Researcher: The site on this galectin is a stretch of beta sheet where exposed hydrophobic side chains lie among acidic and basic ones. How does a nanobody cover the greasy part while accommodating the charges around it?

The target sequence is MASENLTVPHKATCPEGLRPGSVVRLRGVVPQEAARFHVNFLCGEEAGADTALHFNPRMDTGEVVFNSFEGGSWKKEERGRGLPFRRGEPFDLLLIAADDGYKVVIGDAEYHRFAHRVPPQRVRGLEVGGDVLLQAVRIF

The starting nanobody is QVQLQESGGGLVQAGGSLRLSCVASGRSISTNMMVWFRQAPGKERKFVAAILRDVTVYAESVKGRFTISRDNAKNTVHLQMNSLKPEDTAVYYCHSINLDTEEKYWGKGTQVTVSS

Predicted starting complex, target first:
Amino acid sequence: MASENLTVPHKATCPEGLRPGSVVRLRGVVPQEAARFHVNFLCGEEAGADTALHFNPRMDTGEVVFNSFEGGSWKKEERGRGLPFRRGEPFDLLLIAADDGYKVVIGDAEYHRFAHRVPPQRVRGLEVGGDVLLQAVRIF
Amino acid sequence: QVQLQESGGGLVQAGGSLRLSCVASGRSISTNMMVWFRQAPGKERKFVAAILRDVTVYAESVKGRFTISRDNAKNTVHLQMNSLKPEDTAVYYCHSINLDTEEKYWGKGTQVTVSS
Repeated sequence: MASENLTVPHKATCPEGLRPGSVVRLRGVVPQEAARFHVNFLCGEEAGADTALHFNPRMDTGEVVFNSFEGGSWKKEERGRGLPFRRGEPFDLLLIAADDGYKVVIGDAEYHRFAHRVPPQRVRGLEVGGDVLLQAVRIF
Repeated sequence: QVQLQESGGGLVQAGGSLRLSCVASGRSISTNMMVWFRQAPGKERKFVAAILRDVTVYAESVKGRFTISRDNAKNTVHLQMNSLKPEDTAVYYCHSINLDTEEKYWGKGTQVTVSS
């Protein structure tokens, strides 16, 4: 039986923004030949809208890059320790908003914390793109 | 089908400690996200702490003073509150979210009052 996948790129709305205790959950599979995929927390639908969180696992370079897009430009890149995604394997990703930043949880383990640069209340939606087989996206 | 009951609240002097418990009945909460919220009189309910699996998240105002923990054998979540301040005075609510079914449950709350 074939797994049901969401269309990628995938967009979901978050009309009231994110608050402390908000959780975004992604379940999916990293394809065998995946280069990269990303999750963006977008502050609007227009081209050039701010991105509060850019979360970018890179299987091709072995790293995960975090950034924000503010006022028309990318800001300082942050990198998590190691790459907690493997080609051909499923993943269960939680992006949890706290007062001071997003906690990134993969499987059962906290992987990284990304401090807020843009107020999470400004987030209006999310977008998932790149080399990912996306099975579920939920906002709690 | 899940009922949450908080206990352990009360009156305590500033600098003191309290341990809150939230006991769930009906179904296991071992895989749920468990959250403590608090609500001071006339104010909105505010996030305090959460635990999902072994990962914990705290509001900045309680970080380093409060510890959330889980006892799956007793279907219970705890909030250890140390170095209490008058600003911590509130009704504390336990909240449960099953991320697979999206079922959500609230407890009835327990009063914490911190005197100066």

Modeller: Every structure and outcome here is computed, with effects on binding inferred from how modelled complexes score rather than from measurement. Numbering runs sequentially along each chain, not by an antibody scheme.

At the start, the binder's CDR2 lies across target L94, I96 and V105, and its CDR3 gathers around target F140, forming salt bridges to R25 and R138. Binder M33 in CDR1 rests on target V23, and framework F47 covers target P20 and G21. Each round edits the incumbent, the best design so far, and is compared with it.

Researcher: What does D100Q, in CDR3, do?

Modeller: It underperforms in silico, so the starting design stays. Binder D100 forms a salt bridge with target R25, whereas glutamine only grazes R25 and M1. A neutral amide is probably a poor substitute for a carboxylate beside this arginine.

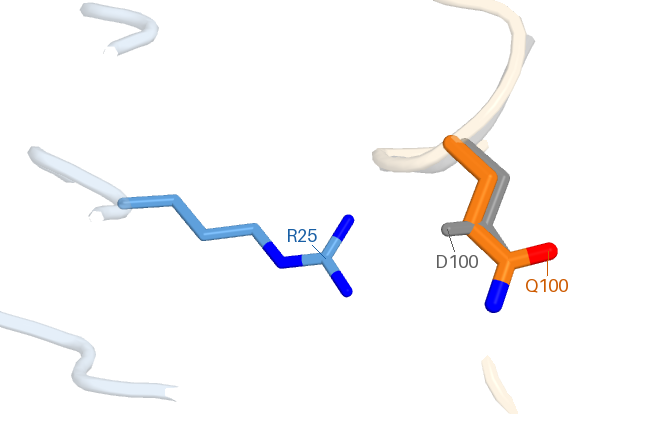
D100Q beside target R25, with the old side chain in gray, the new one in orange and target residues in blue. In every panel, a dashed line is a polar contact in that particular model; only those that persist from model to model count as bonds in the text.

Researcher: And D54R, in CDR2?

Modeller: Predicted affinity rises, and R54 joins the incumbent. The aspartate has no steady target contact, and the arginine only brushes target D108, while binder R53 loses its salt bridge to that residue. The contacts don't explain the gain, though replacing a negative charge with a positive one near D108 may help.

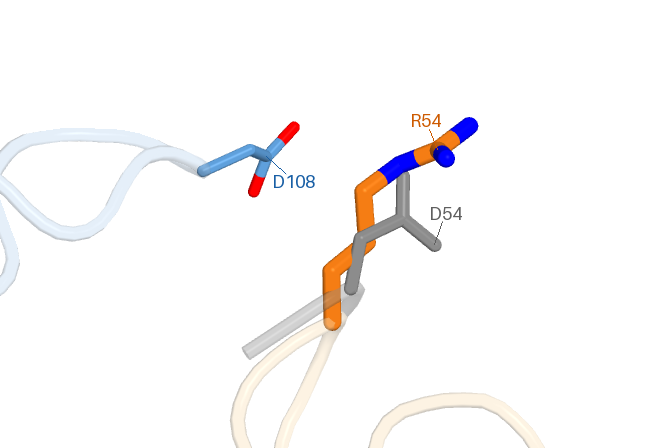
D54R with target D108.

Researcher: Next door, what about R53N?

Modeller: That is inferior by the score and is dropped. Although binder R53 sits near the like charge of target R25, it bridges to D92, leans on L94 and hydrogen bonds to the G107 backbone. Asparagine offers just a hydrogen bond to target D108, presumably lacking the reach and charge for the rest.

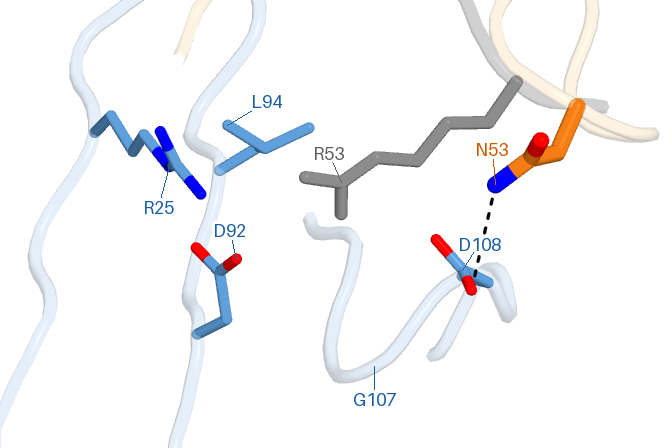
R53N with target R25, D92, L94, G107 and D108.

Researcher: How does T56V, also in CDR2, fare?

Modeller: Predicted affinity is about unchanged, and the incumbent keeps T56. Both residues make a backbone hydrogen bond to target K103, which suggests that the threonine hydroxyl matters little.

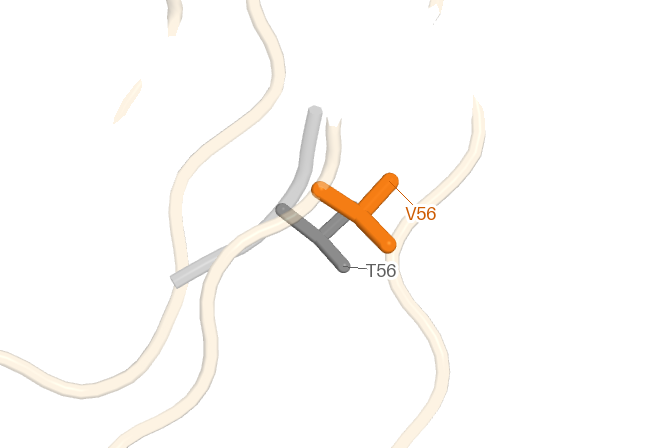
T56V, with no target residue close enough to be drawn.

Researcher: What happens with M33H/V57G, in CDR1 and CDR2?

Modeller: The pair underperforms in silico and is not kept. Histidine preserves methionine's contacts with target G21 and V23 and adds a hydrogen bond to the G21 backbone. Glycine gives up valine's contact with target A98 and only skims P20, G21 and D99. Binder R53 also switches its salt bridge from target D92 to D108. Lost hydrophobic cover is a plausible cause, but the two edits cannot be separated.

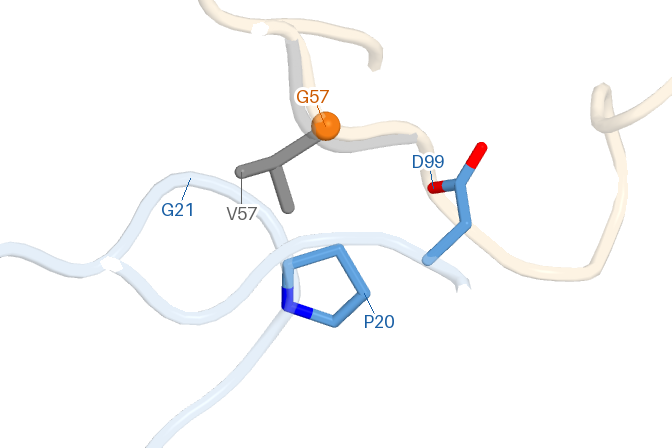
V57G with target P20, G21 and D99, the old binder laid onto the new pose.

Researcher: What about L99V, in CDR3?

Modeller: Predicted affinity falls sharply, so L99 stays. Like leucine, valine makes a backbone hydrogen bond to target R25 and touches F140, and it even adds contact with R25. These contacts leave the drop unexplained. Valine branches right beside the backbone, which might suit this loop poorly.

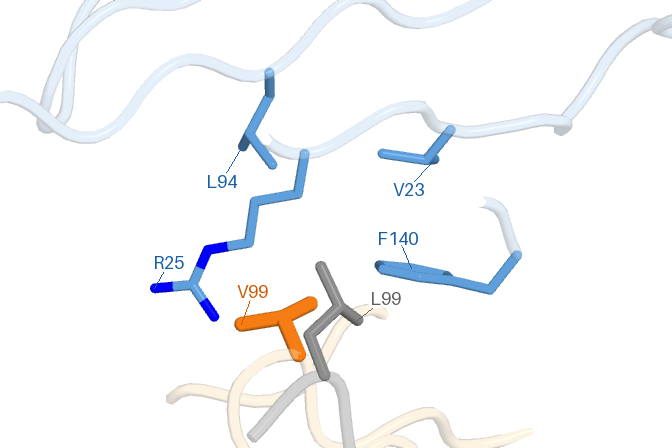
L99V with target V23, R25, L94 and F140.

Researcher: And L52I/I97V, in CDR2 and CDR3?

Modeller: This combination is superior by the score, and both edits are carried forward. Binder L52 touches target L94, whereas isoleucine settles against V23 and I96. Valine at binder position 97 keeps the contact with target F140 despite being smaller. A closer fit to the hydrophobic patch seems likely, though neither edit can be credited alone.

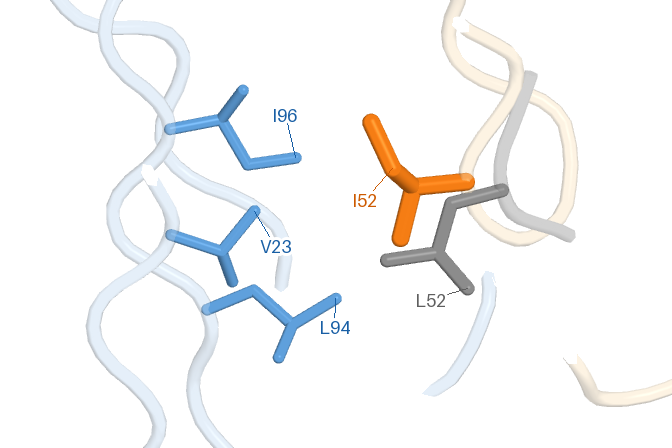
L52I with target V23, L94 and I96.

Researcher: What does L99P do?

Modeller: It comes out about level in silico, and the incumbent stands. Proline retains the backbone hydrogen bond to target R25 and the contact with F140. Having no amide hydrogen, it implies that the carbonyl makes this bond. Binder M33 and I52 gain contact with target F140, I52 trades V23 and I96 for L94, and binder E102 loses its bridge to target R138. The gains and losses may cancel.

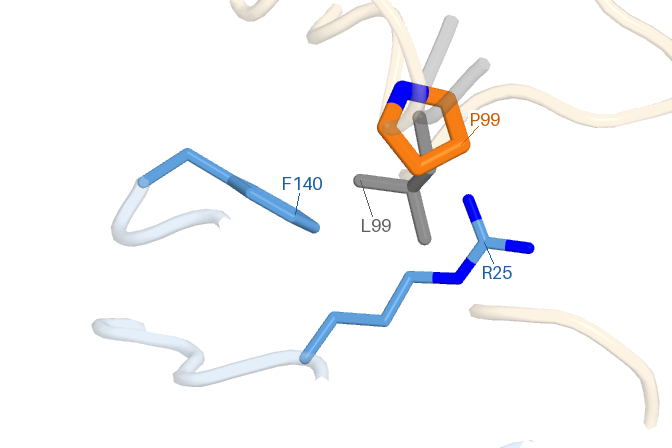
L99P with target R25 and F140.

Researcher: And L99T?

Modeller: Predicted affinity falls, and leucine remains. Threonine keeps both of leucine's contacts and adds another hydrogen bond to target R25. However, binder I52 again slips from target V23 and I96 to L94, and binder E102 leaves target F140. Proline tolerates a similar I52 shift, so I suspect the branch beside the backbone, which threonine shares with valine.

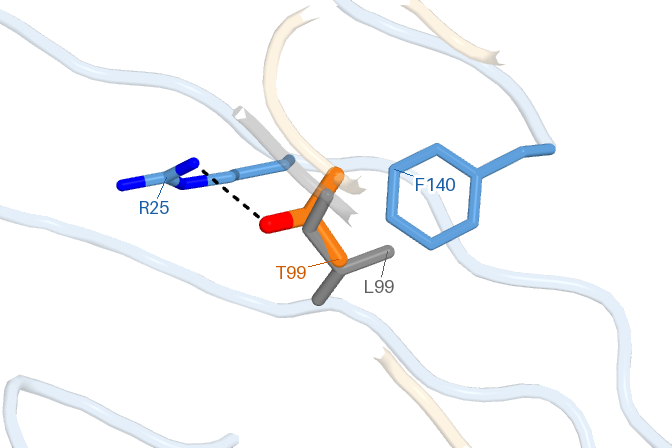
L99T with target R25 and F140.

Researcher: How about L99Y?

Modeller: It is far inferior by the score and is discarded. Tyrosine touches target V23, R25 and F140, but the backbone hydrogen bond to R25 disappears, as does binder E102's contact with F140. The large ring may push the loop out of position.

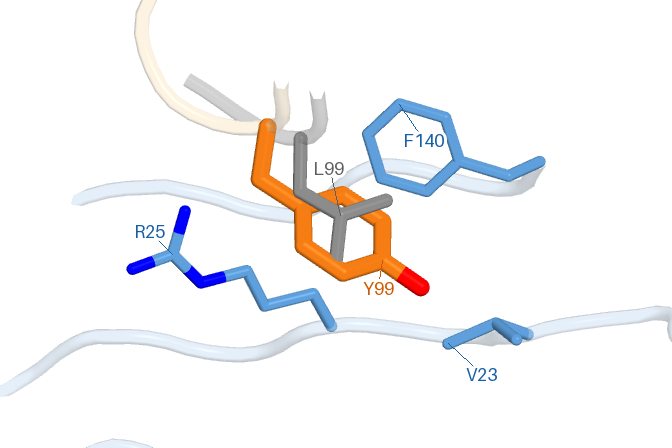
L99Y with target V23, R25 and F140.

Researcher: What comes of M33K, in CDR1?

Modeller: It outperforms the incumbent in silico and takes its place. Methionine lies against target G21 and V23, while lysine hydrogen bonds to the backbones of G21 and F140. Since F140 ends the target chain, its terminal carboxylate may welcome a positive charge on a long, flexible arm. Elsewhere, binder V57 gains contact with target G21, and framework K63 moves from target D100 to D99. Binder V55 loses target V105, and T56 loses its bond to target K103.

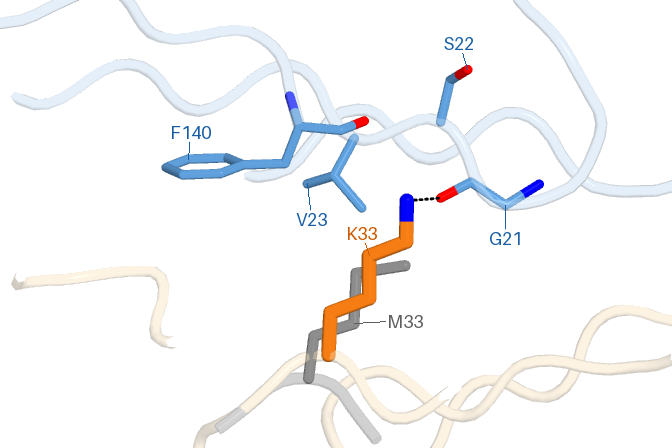
M33K with target G21, S22, V23 and F140.

Researcher: And K33Q/L99I, in CDR1 and CDR3?

Modeller: Predicted affinity drops steeply, and neither edit is kept. Glutamine holds the bond to target G21 but loses the one to F140. Isoleucine keeps leucine's contacts and adds one with target R25, just as valine does. Binder R53 also loses a salt bridge it has by now regained with target D108. Either the missing charge or another beta-branched residue at binder position 99 could be responsible.

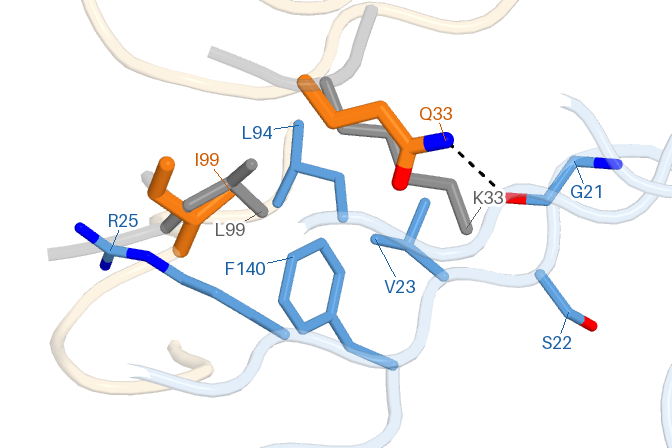
K33Q/L99I with target G21, S22, V23, R25, L94 and F140.

Researcher: What about D100W, in CDR3?

Modeller: The design is inferior by the score, so D100 stays. Tryptophan lies against target R25 in place of the salt bridge, and binder L99 picks up target L94. With both glutamine and tryptophan falling short, the negative charge looks like what counts here.

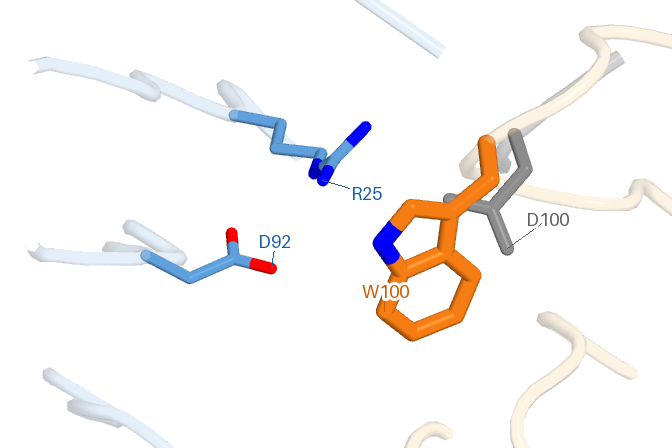
D100W with target R25 and D92.

Researcher: How does V55L/E102K, in CDR2 and CDR3, turn out?

Modeller: It underperforms by a wide margin in silico, leaving the incumbent unchanged. Binder V55 touches target I96 and K103, while leucine leaves I96 and reaches V105 and E110. Lysine at binder position 102 still touches target R138 and F140, but replaces the salt bridge to R138 with a pairing of like charges. Binder K33 also loses its bond to F140. Charge reversal is a natural suspect, although it is not isolated.

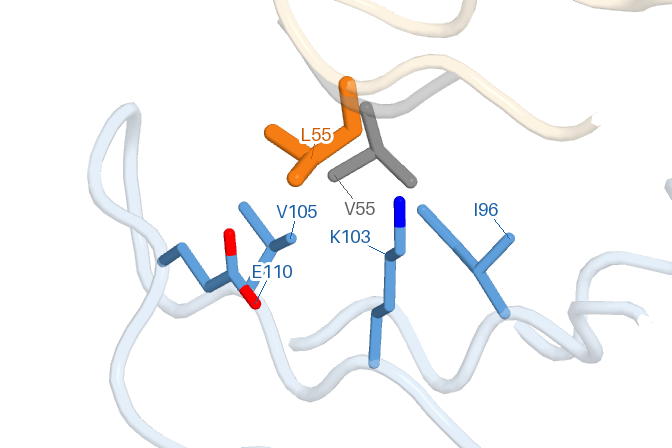
V55L with target I96, K103, V105 and E110.

Researcher: And K33R/E102Y, in CDR1 and CDR3?

Modeller: Predicted affinity falls a long way, and both are dropped. Arginine retains lysine's bonds to target G21 and F140 and adds side-chain contact with F140. Tyrosine touches F140 too, but loses R138 altogether, and binder V57 lets go of target G21. The cost could come from the missing salt bridge, from extra bulk around F140, or from both.

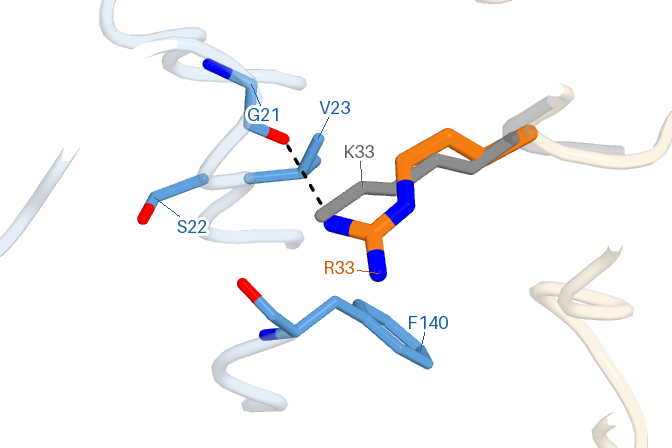
K33R with target G21, S22, V23 and F140.

Researcher: What does R53N/E102D, in CDR2 and CDR3, give?

Modeller: It is inferior by the score and is not adopted. Aspartate keeps the salt bridge to target R138 and the contact with F140. Asparagine surrenders arginine's contact with target L94 and its bridge to D108, and only grazes V105, G107 and D108. R53N also underperforms alone, so it may account for the loss, leaving the effect of E102D uncertain.

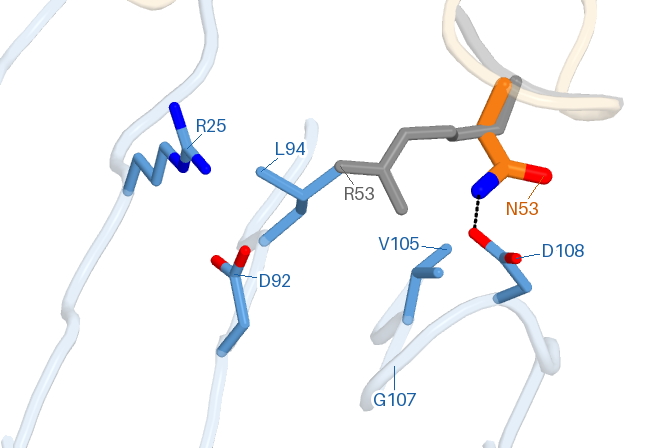
R53N with target R25, D92, L94, V105, G107 and D108.

Researcher: Which design is best overall?

Modeller: The one carrying M33K/L52I/D54R/I97V. It is far superior to the start by the score, and its interface is predicted with confidence, though whether it really binds is unknown.

Its sequence is QVQLQESGGGLVQAGGSLRLSCVASGRSISTNKMVWFRQAPGKERKFVAAIIRRVTVYAESVKGRFTISRDNAKNTVHLQMNSLKPEDTAVYYCHSVNLDTEEKYWGKGTQVTVSS

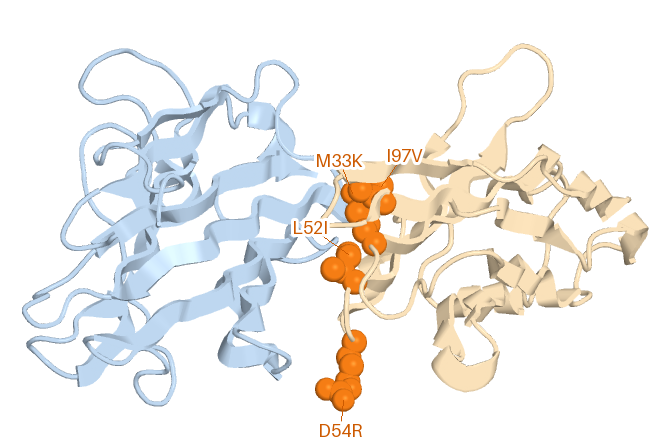
The final complex, with the target in pale blue, the binder in pale orange and side chains that differ from the start as orange spheres.

Researcher: So what does this target want from a binder?

Modeller: The predictions favor modestly sized hydrophobic side chains over the sheet: binder I52 on target V23 and I96, V55 on I96 and K103, V57 and F47 around P20, and V97 on F140. Binder position 99 does best with leucine or proline, touching target F140 while its backbone bonds to R25.

Around that core, they favor matched charges. Binder K33 reaches the target's G21 and F140 backbones, R53 pairs with target D108, and K63 with target D99. Arginine is preferred to aspartate at binder position 54, for less clear reasons. On the basic side, binder D100 meets target R25 and E102 meets R138.

They disfavor beta-branched residues or tyrosine at binder position 99, asparagine at 53 and loss of the acid at 100. Removing the acid at 102 or the side chain at 57 also looks risky, though that evidence comes only from paired edits.